User: How does this starting design, an 80-residue minibinder, sit on its target, a DUF3052 domain-containing protein from an Anaerolineae bacterium?

Starting design: QEEEEETEEEAEFRRSSPLYQQLMILIYLAALEVLGEPPSKRLARRAFRRFYRAARNGMSREELYRKILEFMREERRRRQ

Target: MAETTLASKLYLKPGYHAATINAPQSYLPLLGDLPTGTTLADHLNAAPYDFIQLFVHHKADLDTLAPKVMAALKPGGTLWFSYPKKTGAIPTDITRDIGWETVTALGWGGVRQVSIDATWSALQFKPESAVKRKSSQ

Here is the predicted structure of the unmutated complex.
């Protein structure tokens, strides 16, 4: 089959030490089988992690939890924040462009959006130091 | 004490620095622990200016965090 898996879309790779935080009950079935050798925790007690995905409903939760997940991430690690879609039934004050003030103040920029399902989006962030500079000539 | 505002280009360069990013994470964690909320922009800038030199000069992460926690406790006392 040529279908791209959700894990592949999220850059969850073989051998990763990974965490998903506050995921809805339906999330693990959507991921399916993990890549070979990958472990997936629902907590940050075994930091640092290669991959963290944090599910939040509101900016207030994002503001309190983002610093904690960033502190638990390995240098060069993969970071996703998942938030409800505007078209879904779950209330949110987060959009692709709104709600990210704490994350950007910490020096991270959004680089890629992926749809998880009908309810949730995921937005990948990277440190500004890891983003290639654009020539301004 | 009034200081010149940072340009957007200077802010972006500062935010791309690994030292800045690491120090800001500690500042935000300390504010969350002591104040129960992320720091305001002004408070975060005050804390950054207070601790930037110590961080650059190699103060350990543990000692730096301990000092930032005390800075936030002082701020909490001022608010009361």
């Amino acid at each position: 089959m040529a279908e791209t898996t959700l894990a592949s879309k999220l850059y969850l790779k073989p051998g990763y030490h990974a965490a998903t935080i506050n995921a809805p009950q339906s999330y693990l079935p959507l991921l399916g089988d993990l890549p070979t050798g990958t472990t997936l925790a629902d907590h940050l007690n075994a930091a640092p992690y290669d991959f963290i995905q944090l599910f939040v409903h509101h900016k207030a939760d994002l503001d309190t939890l983002a610093p904690k997940v960033m502190a638990a991430l390995k240098p060069g690690g993969t970071l996703w924040f998942s938030y409800p879609k505007k078209t879904g039934a779950i209330p949110t004050d987060i959009t692709r462009d709104i709600g990210w003030e704490t994350v950007t103040a910490l020096g991270w920029g959004g680089v890629r959006q992926v749809s998880i399902d009908a309810t949730w989006s995921a937005l990948q962030f990277k440190p500004e130091s890891a983003v290639k500079r654009k020539s301004s000539q | 004490q009034e200081e010149e505002e940072e340009t957007e280009e200077e802010a972006e360069f500062r935010r791309s620095s690994p030292l800045y990013q690491q120090l800001m994470i500690l500042i935000y964690l300390a504010a969350l622990e002591v104040l129960g909320e992320p720091p305001s922009k002004r408070l975060a800038r005050r804390a950054f200016r207070r601790f930037y030199r110590a961080a650059r000069n190699g103060m350990s992460r543990e000692e730096l965090y301990r000092k930032i926690l005390e800075f936030m406790r002082e701020e909490r006392r001022r608010r009361q």

Expert: It meets the target mainly through its second helix. Binder Ile25 rests on target Met70 and Ala71, while binder Tyr28, Leu29 and Leu32 gather around target Pro67. The binder's Tyr20 and Gln21 hydrogen-bond to the target backbone at Ala105 and Gly107, respectively, and its Pro38, in a loop, meets target Asp63.

All structures and outcomes here are computed predictions, not laboratory measurements.

User: What does Y20W do in the first trial?

Expert: It replaces the tyrosine bonded to the backbone of target Ala105, and the variant is predicted to bind better. Trp20 lies against target Leu106 and Gly107, while binder Ser16 loses touch with target Glu128 and binder Gln21 stops pressing on Gly107. The broader ring probably buries enough surface to repay these losses. This design becomes the incumbent, the best so far and the base for further substitutions.

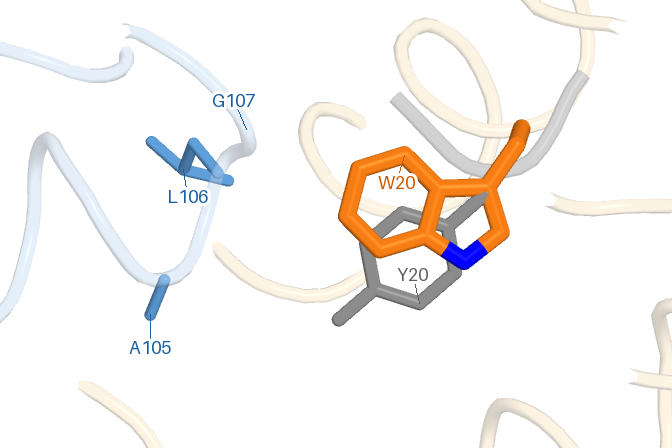
Y20W is shown with the old side chain gray, the new one orange, and target Ala105, Leu106 and Gly107 blue. Each close-up shows one of several predicted models, with close polar atoms joined by dashes; a bond that most other predictions lack is treated as absent in the text.

User: What about M24F/L29H?

Expert: Binder Met24 grazes target Ala105 and Leu106, and Leu29 sits on target Pro67 and Lys68. The pair is predicted to be severely damaging. No reliable binding arrangement emerges, so the new contacts are unknown. Histidine may be too polar, or phenylalanine too bulky.

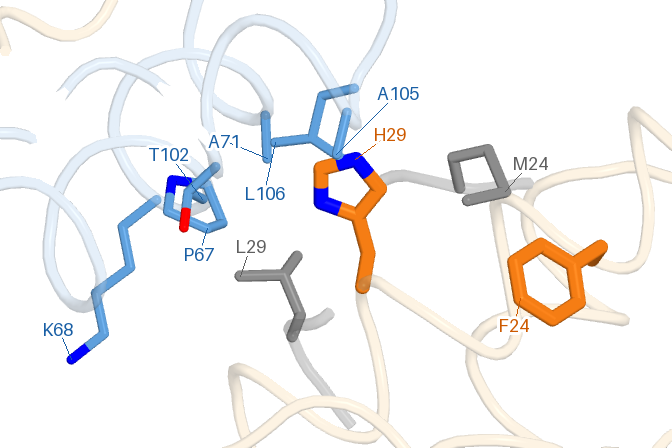
M24F/L29H is overlaid on the earlier design's pose, near target Pro67, Lys68, Ala105 and Leu106.

User: And M24T/L32V?

Expert: Alongside the lightly engaged Met24, this changes Leu32, which contacts target Thr64 and Pro67. The variant is predicted to bind worse than the incumbent. Thr24 meets target Leu106, but Val32 has no lasting contact and the binder shifts. Its Pro18 reaches target Pro75 and its Arg61 bonds to the backbone of target Ala71, while its Trp20 and Pro38 lose their contacts. Two short, beta-branched side chains may seat the helix less well.

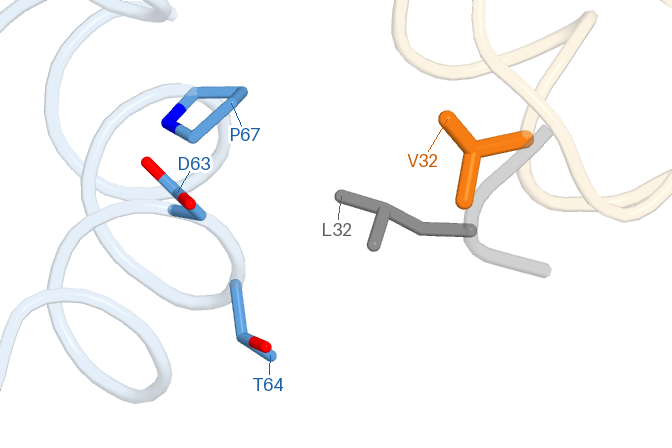
L32V appears beside target Asp63, Thr64 and Pro67.

User: How does I25Y fare?

Expert: Ile25 nestles against target Met70 and Ala71. Tyrosine there is predicted to be very harmful, and the binder's placement becomes uncertain. A large ring with a polar tip probably does not fit this nonpolar spot.

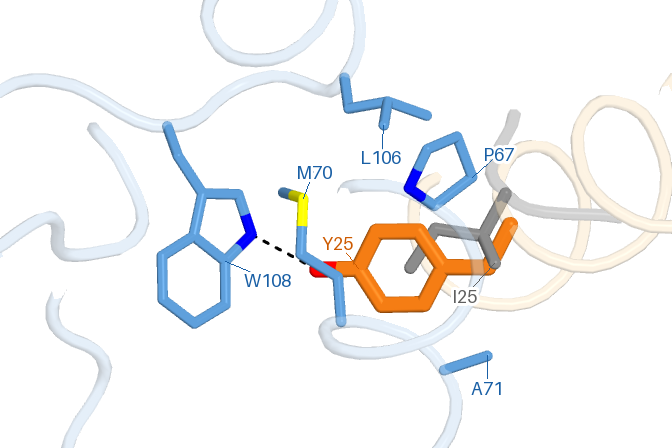
I25Y is shown among target Pro67, Met70, Ala71, Leu106 and Trp108.

User: What happens with L32Q/R61G?

Expert: Leu32 covers target Thr64 and Pro67, while Arg61, in the binder's fourth helix, only brushes target Ala71. This design is predicted to bind far worse. Gln32 touches and hydrogen-bonds to Thr64 but leaves Pro67, and Gly61 makes no stable contact. The new bond may be poor compensation for lost nonpolar packing, and glycine could also weaken its helix.

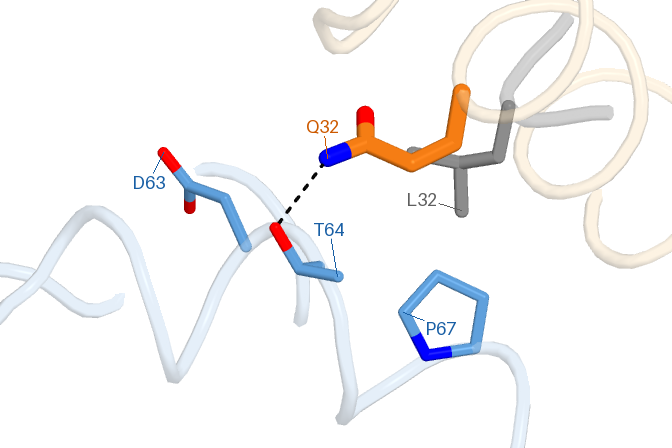
L32Q is drawn with target Asp63, Thr64 and Pro67.

User: What does W20L/I25D do?

Expert: It changes Trp20, which lies on target Leu106 and Gly107, and Ile25, on target Met70 and Ala71. Compared with the incumbent, the result is predicted to bind much worse, with no dependable arrangement on the target. Burying a charged aspartate against nonpolar side chains is likely costly, and leucine offers less surface than tryptophan. The trial cannot separate the two effects.

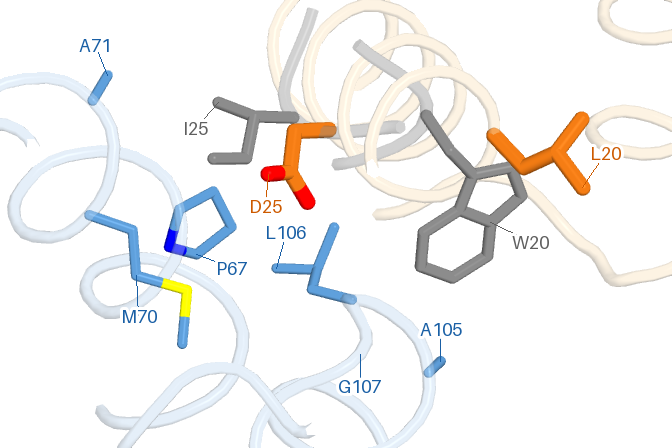
W20L/I25D is overlaid on the earlier design's pose, near target Met70, Ala71, Leu106 and Gly107.

User: And L32Q/A54Y?

Expert: Leu32, on target Thr64 and Pro67, changes again, now with Ala54, a third-helix residue with no regular target contact. The combination is predicted to be highly damaging. Gln32 keeps only Thr64, and Tyr54 stays off the target. Suspicion falls on L32Q, which gives up Pro67 in both trials containing it, though neither isolates it.

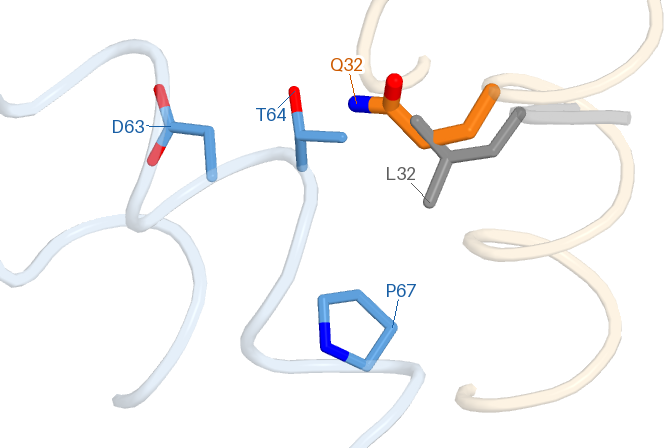
L32Q is seen next to target Asp63, Thr64 and Pro67.

User: How about L29M/P38A?

Expert: Binder Leu29 leans on target Pro67 and Lys68, and binder Pro38 on target Asp63. Replacing both is predicted to be strongly harmful, and the complex is too uncertain to read contacts from. Methionine is more flexible than leucine, and alanine is smaller than proline and frees the loop backbone, so either could loosen the fit.

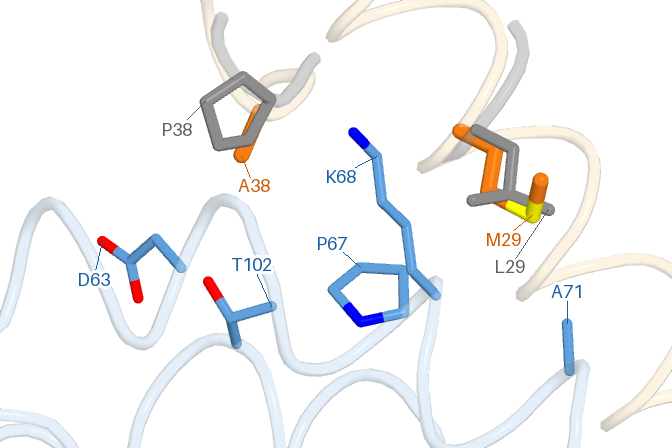
L29M/P38A is shown with target Asp63, Pro67, Lys68, Ala71 and Thr102.

User: What comes of I25A/L32N?

Expert: These substitutions replace Ile25, against target Met70 and Ala71, and Leu32, against target Thr64 and Pro67. The variant is predicted to bind far worse and finds no clear position. Alanine probably leaves a gap, while asparagine puts a short polar group where a nonpolar one lay, so the hold on the target helix may weaken at two points.

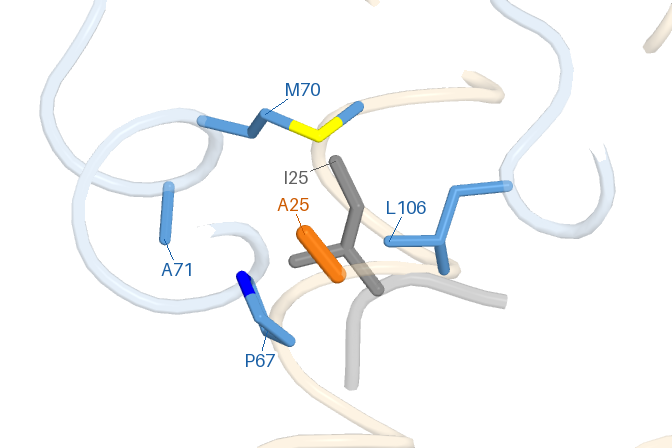
I25A appears among target Pro67, Met70, Ala71 and Leu106.

User: And I25V/L29A?

Expert: Ile25 and Leu29, a helical turn apart on the binder, together cover target Pro67, Lys68, Met70 and Ala71. This pair is predicted to be severely damaging, leaving no trustworthy picture of the contacts. Both replacements are nonpolar but smaller, which suggests that this patch needs reach and volume as well as hydrophobicity.

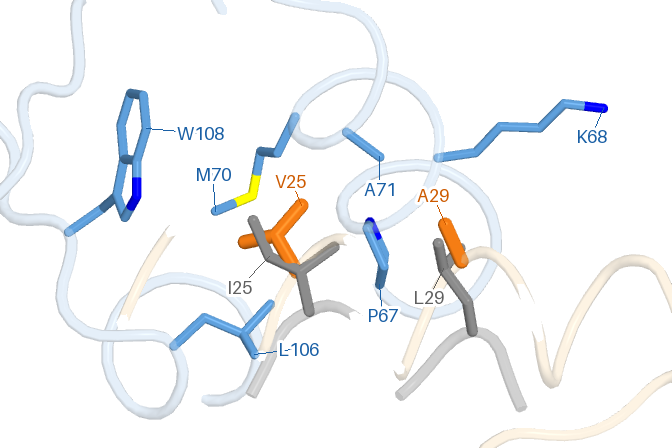
I25V/L29A is drawn near target Pro67, Lys68, Met70 and Ala71.

User: What does L32E do on its own?

Expert: It swaps the leucine on target Thr64 and Pro67 for glutamate, and the design is predicted to bind much worse. Glu32 merely skims Thr64 and loses Pro67. Lost nonpolar packing is the likely cause, perhaps with repulsion from nearby target Asp63. This single substitution shows that position 32 matters by itself in the predictions.

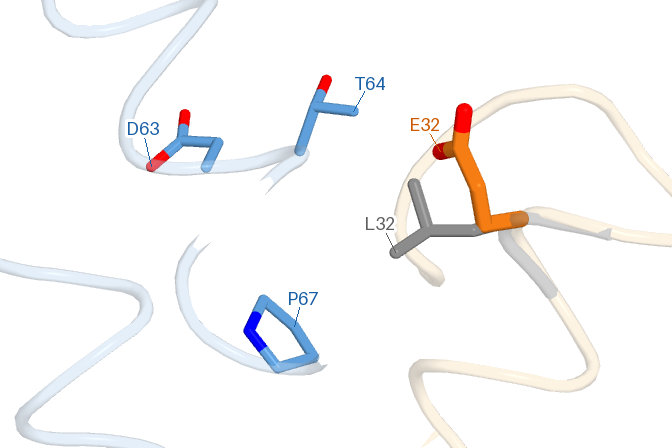
L32E is shown beside target Asp63, Thr64 and Pro67.

User: How does Q21Y compare?

Expert: In the incumbent, binder Gln21 rests against target Pro127. Tyrosine is predicted to be tolerated, with essentially no change, so the incumbent stays. Tyr21 contacts target Trp108 instead, apparently trading one contact for another of similar worth.

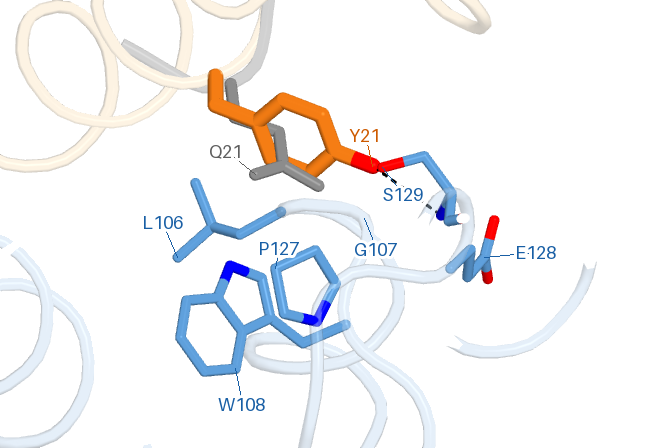
Q21Y is seen with target Gly107, Trp108, Pro127 and Ser129.

User: What about A11K/P38V?

Expert: Ala11, in the binder's first helix, has no lasting target contact, and the loop residue Pro38 touches target Asp63. Together the substitutions are predicted to be advantageous, and both join Trp20 in the new incumbent. Lys11 stays off the target and Val38 still touches Asp63, so the contacts do not explain the gain. Valine might let the loop settle differently, or lysine might stabilize its glutamate-rich helix, but neither can be credited alone.

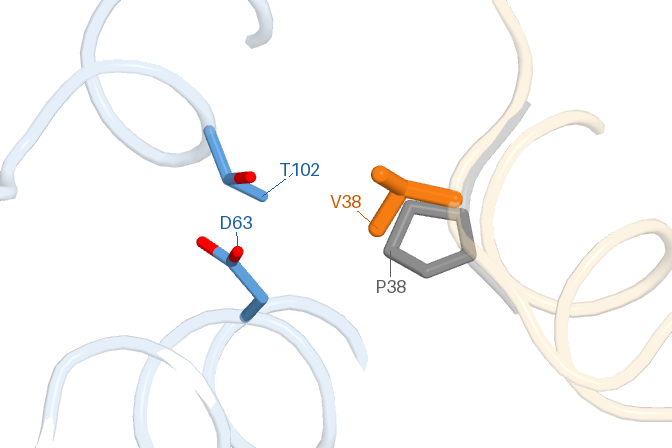
P38V is shown near target Asp63 and Thr102.

User: And M24F/L29M?

Expert: Met24 lightly touches target Ala105 and Leu106, while Leu29 spans target Pro67 and Lys68. The variant is predicted to bind far worse than the new incumbent. Phe24 only grazes Leu106, and Met29 keeps Pro67 but loses Lys68. The ring seems to add bulk without useful contact, and methionine may match the surface less well than leucine. Each substitution also appears in an earlier unfavorable pair, but neither is tested alone.

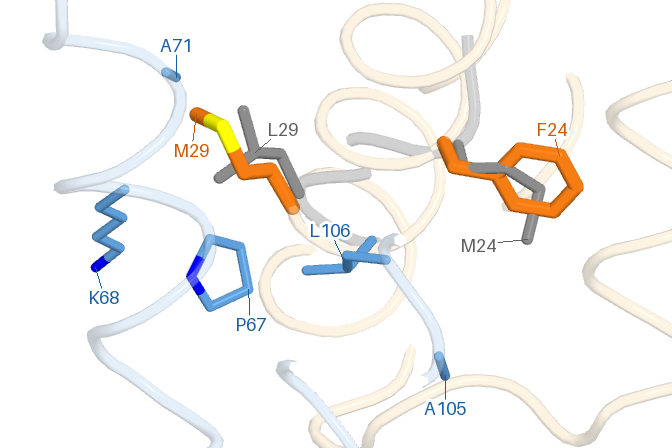
M24F/L29M appears with target Pro67, Lys68, Ala105 and Leu106.

User: What happens with Q21R/I25L?

Expert: In this incumbent, binder Gln21 hydrogen-bonds to the backbone of target Gly107, and binder Ile25 sits on target Met70 and Ala71. The design is predicted to bind better and becomes the incumbent. Arg21 lies along target Gly107 and Pro127 and hydrogen-bonds to target Ser129. Leu25 keeps Met70 and Ala71 and adds target Pro67 and Leu106, bridging two target helices. Arginine's length probably helps it reach a polar partner, and leucine, branching farther from the backbone, may fill the nonpolar patch more fully. Either or both could account for the gain.

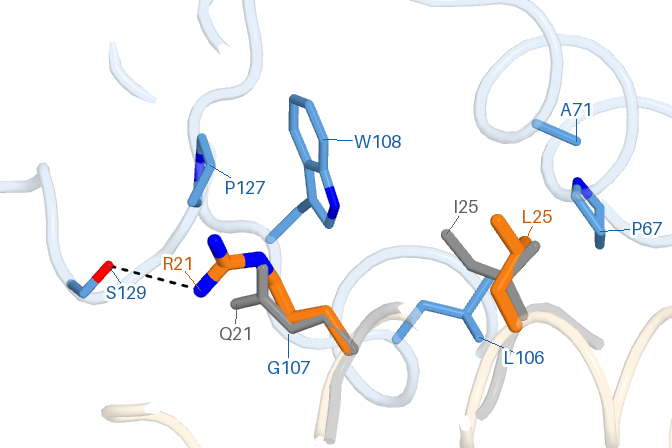
Q21R/I25L is drawn among target Pro67, Ala71, Leu106, Gly107, Pro127 and Ser129.

User: How does E3D/A54L fare?

Expert: Neither Glu3, in a loop near the binder's N-terminus, nor Ala54, in its third helix, makes regular contact with the target. The pair is predicted to be harmless but brings no clear gain, so the incumbent is kept. Asp3 and Leu54 also stay off the target, which is probably why so little changes.

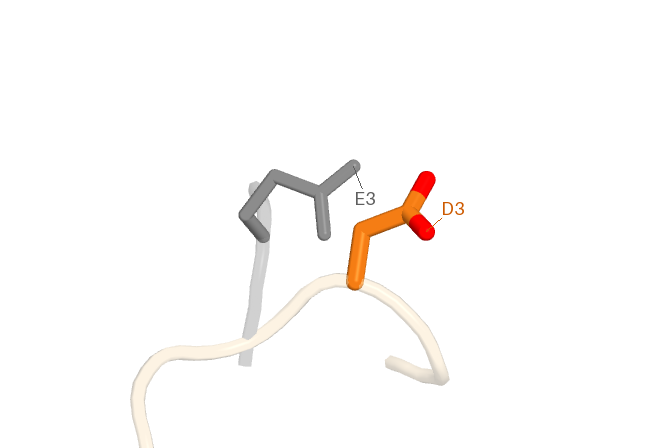
E3D is shown with no target residue close enough to draw.

User: Which design is best overall?

Expert: It is the one carrying A11K/Y20W/Q21R/I25L/P38V, which is predicted to bind far better than the start and has a confidently modelled interface.

Final design: QEEEEETEEEKEFRRSSPLWRQLMLLIYLAALEVLGEVPSKRLARRAFRRFYRAARNGMSREELYRKILEFMREERRRRQ

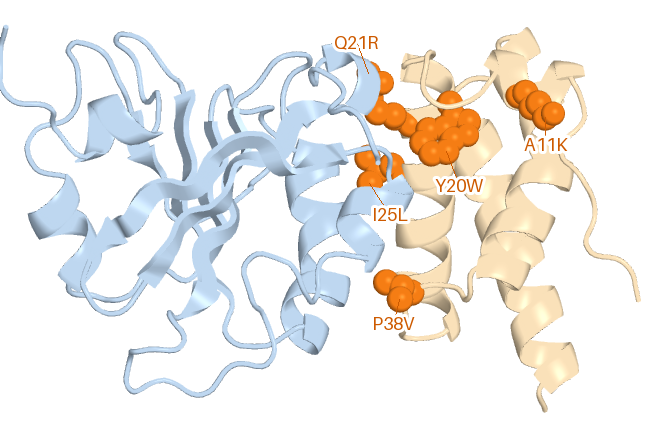
The whole final complex is shown with the target pale blue, the binder pale orange and the side chains that differ from the start as orange spheres.

User: What does this target want from a binder?

Expert: The predictions favor a helix that lays a row of medium-sized nonpolar side chains along the target helix from Thr64 to Ala71. Leucine suits binder positions 25, 29 and 32, all three of which touch target Pro67. Binder Tyr28 joins them on target Pro67, Thr102 and Leu106, though no trial varies it.

Beside that core, they favor tryptophan at binder position 20, over target Leu106 and Gly107. Position 21 accepts glutamine or tyrosine, and in the best design holds an arginine that reaches target Ser129. That design also has Val38 against target Asp63, introduced together with Lys11. Its unchanged Arg15 bonds to the backbone of target Thr104 and forms a salt bridge with target Glu128.

The clearest things to avoid are tyrosine at binder position 25 and glutamate at 32, each predicted to be very damaging alone. Paired substitutions also argue against smaller or polar side chains at 25, 29 and 32, methionine at 29 and replacing Met24, although the blame within each pair is uncertain.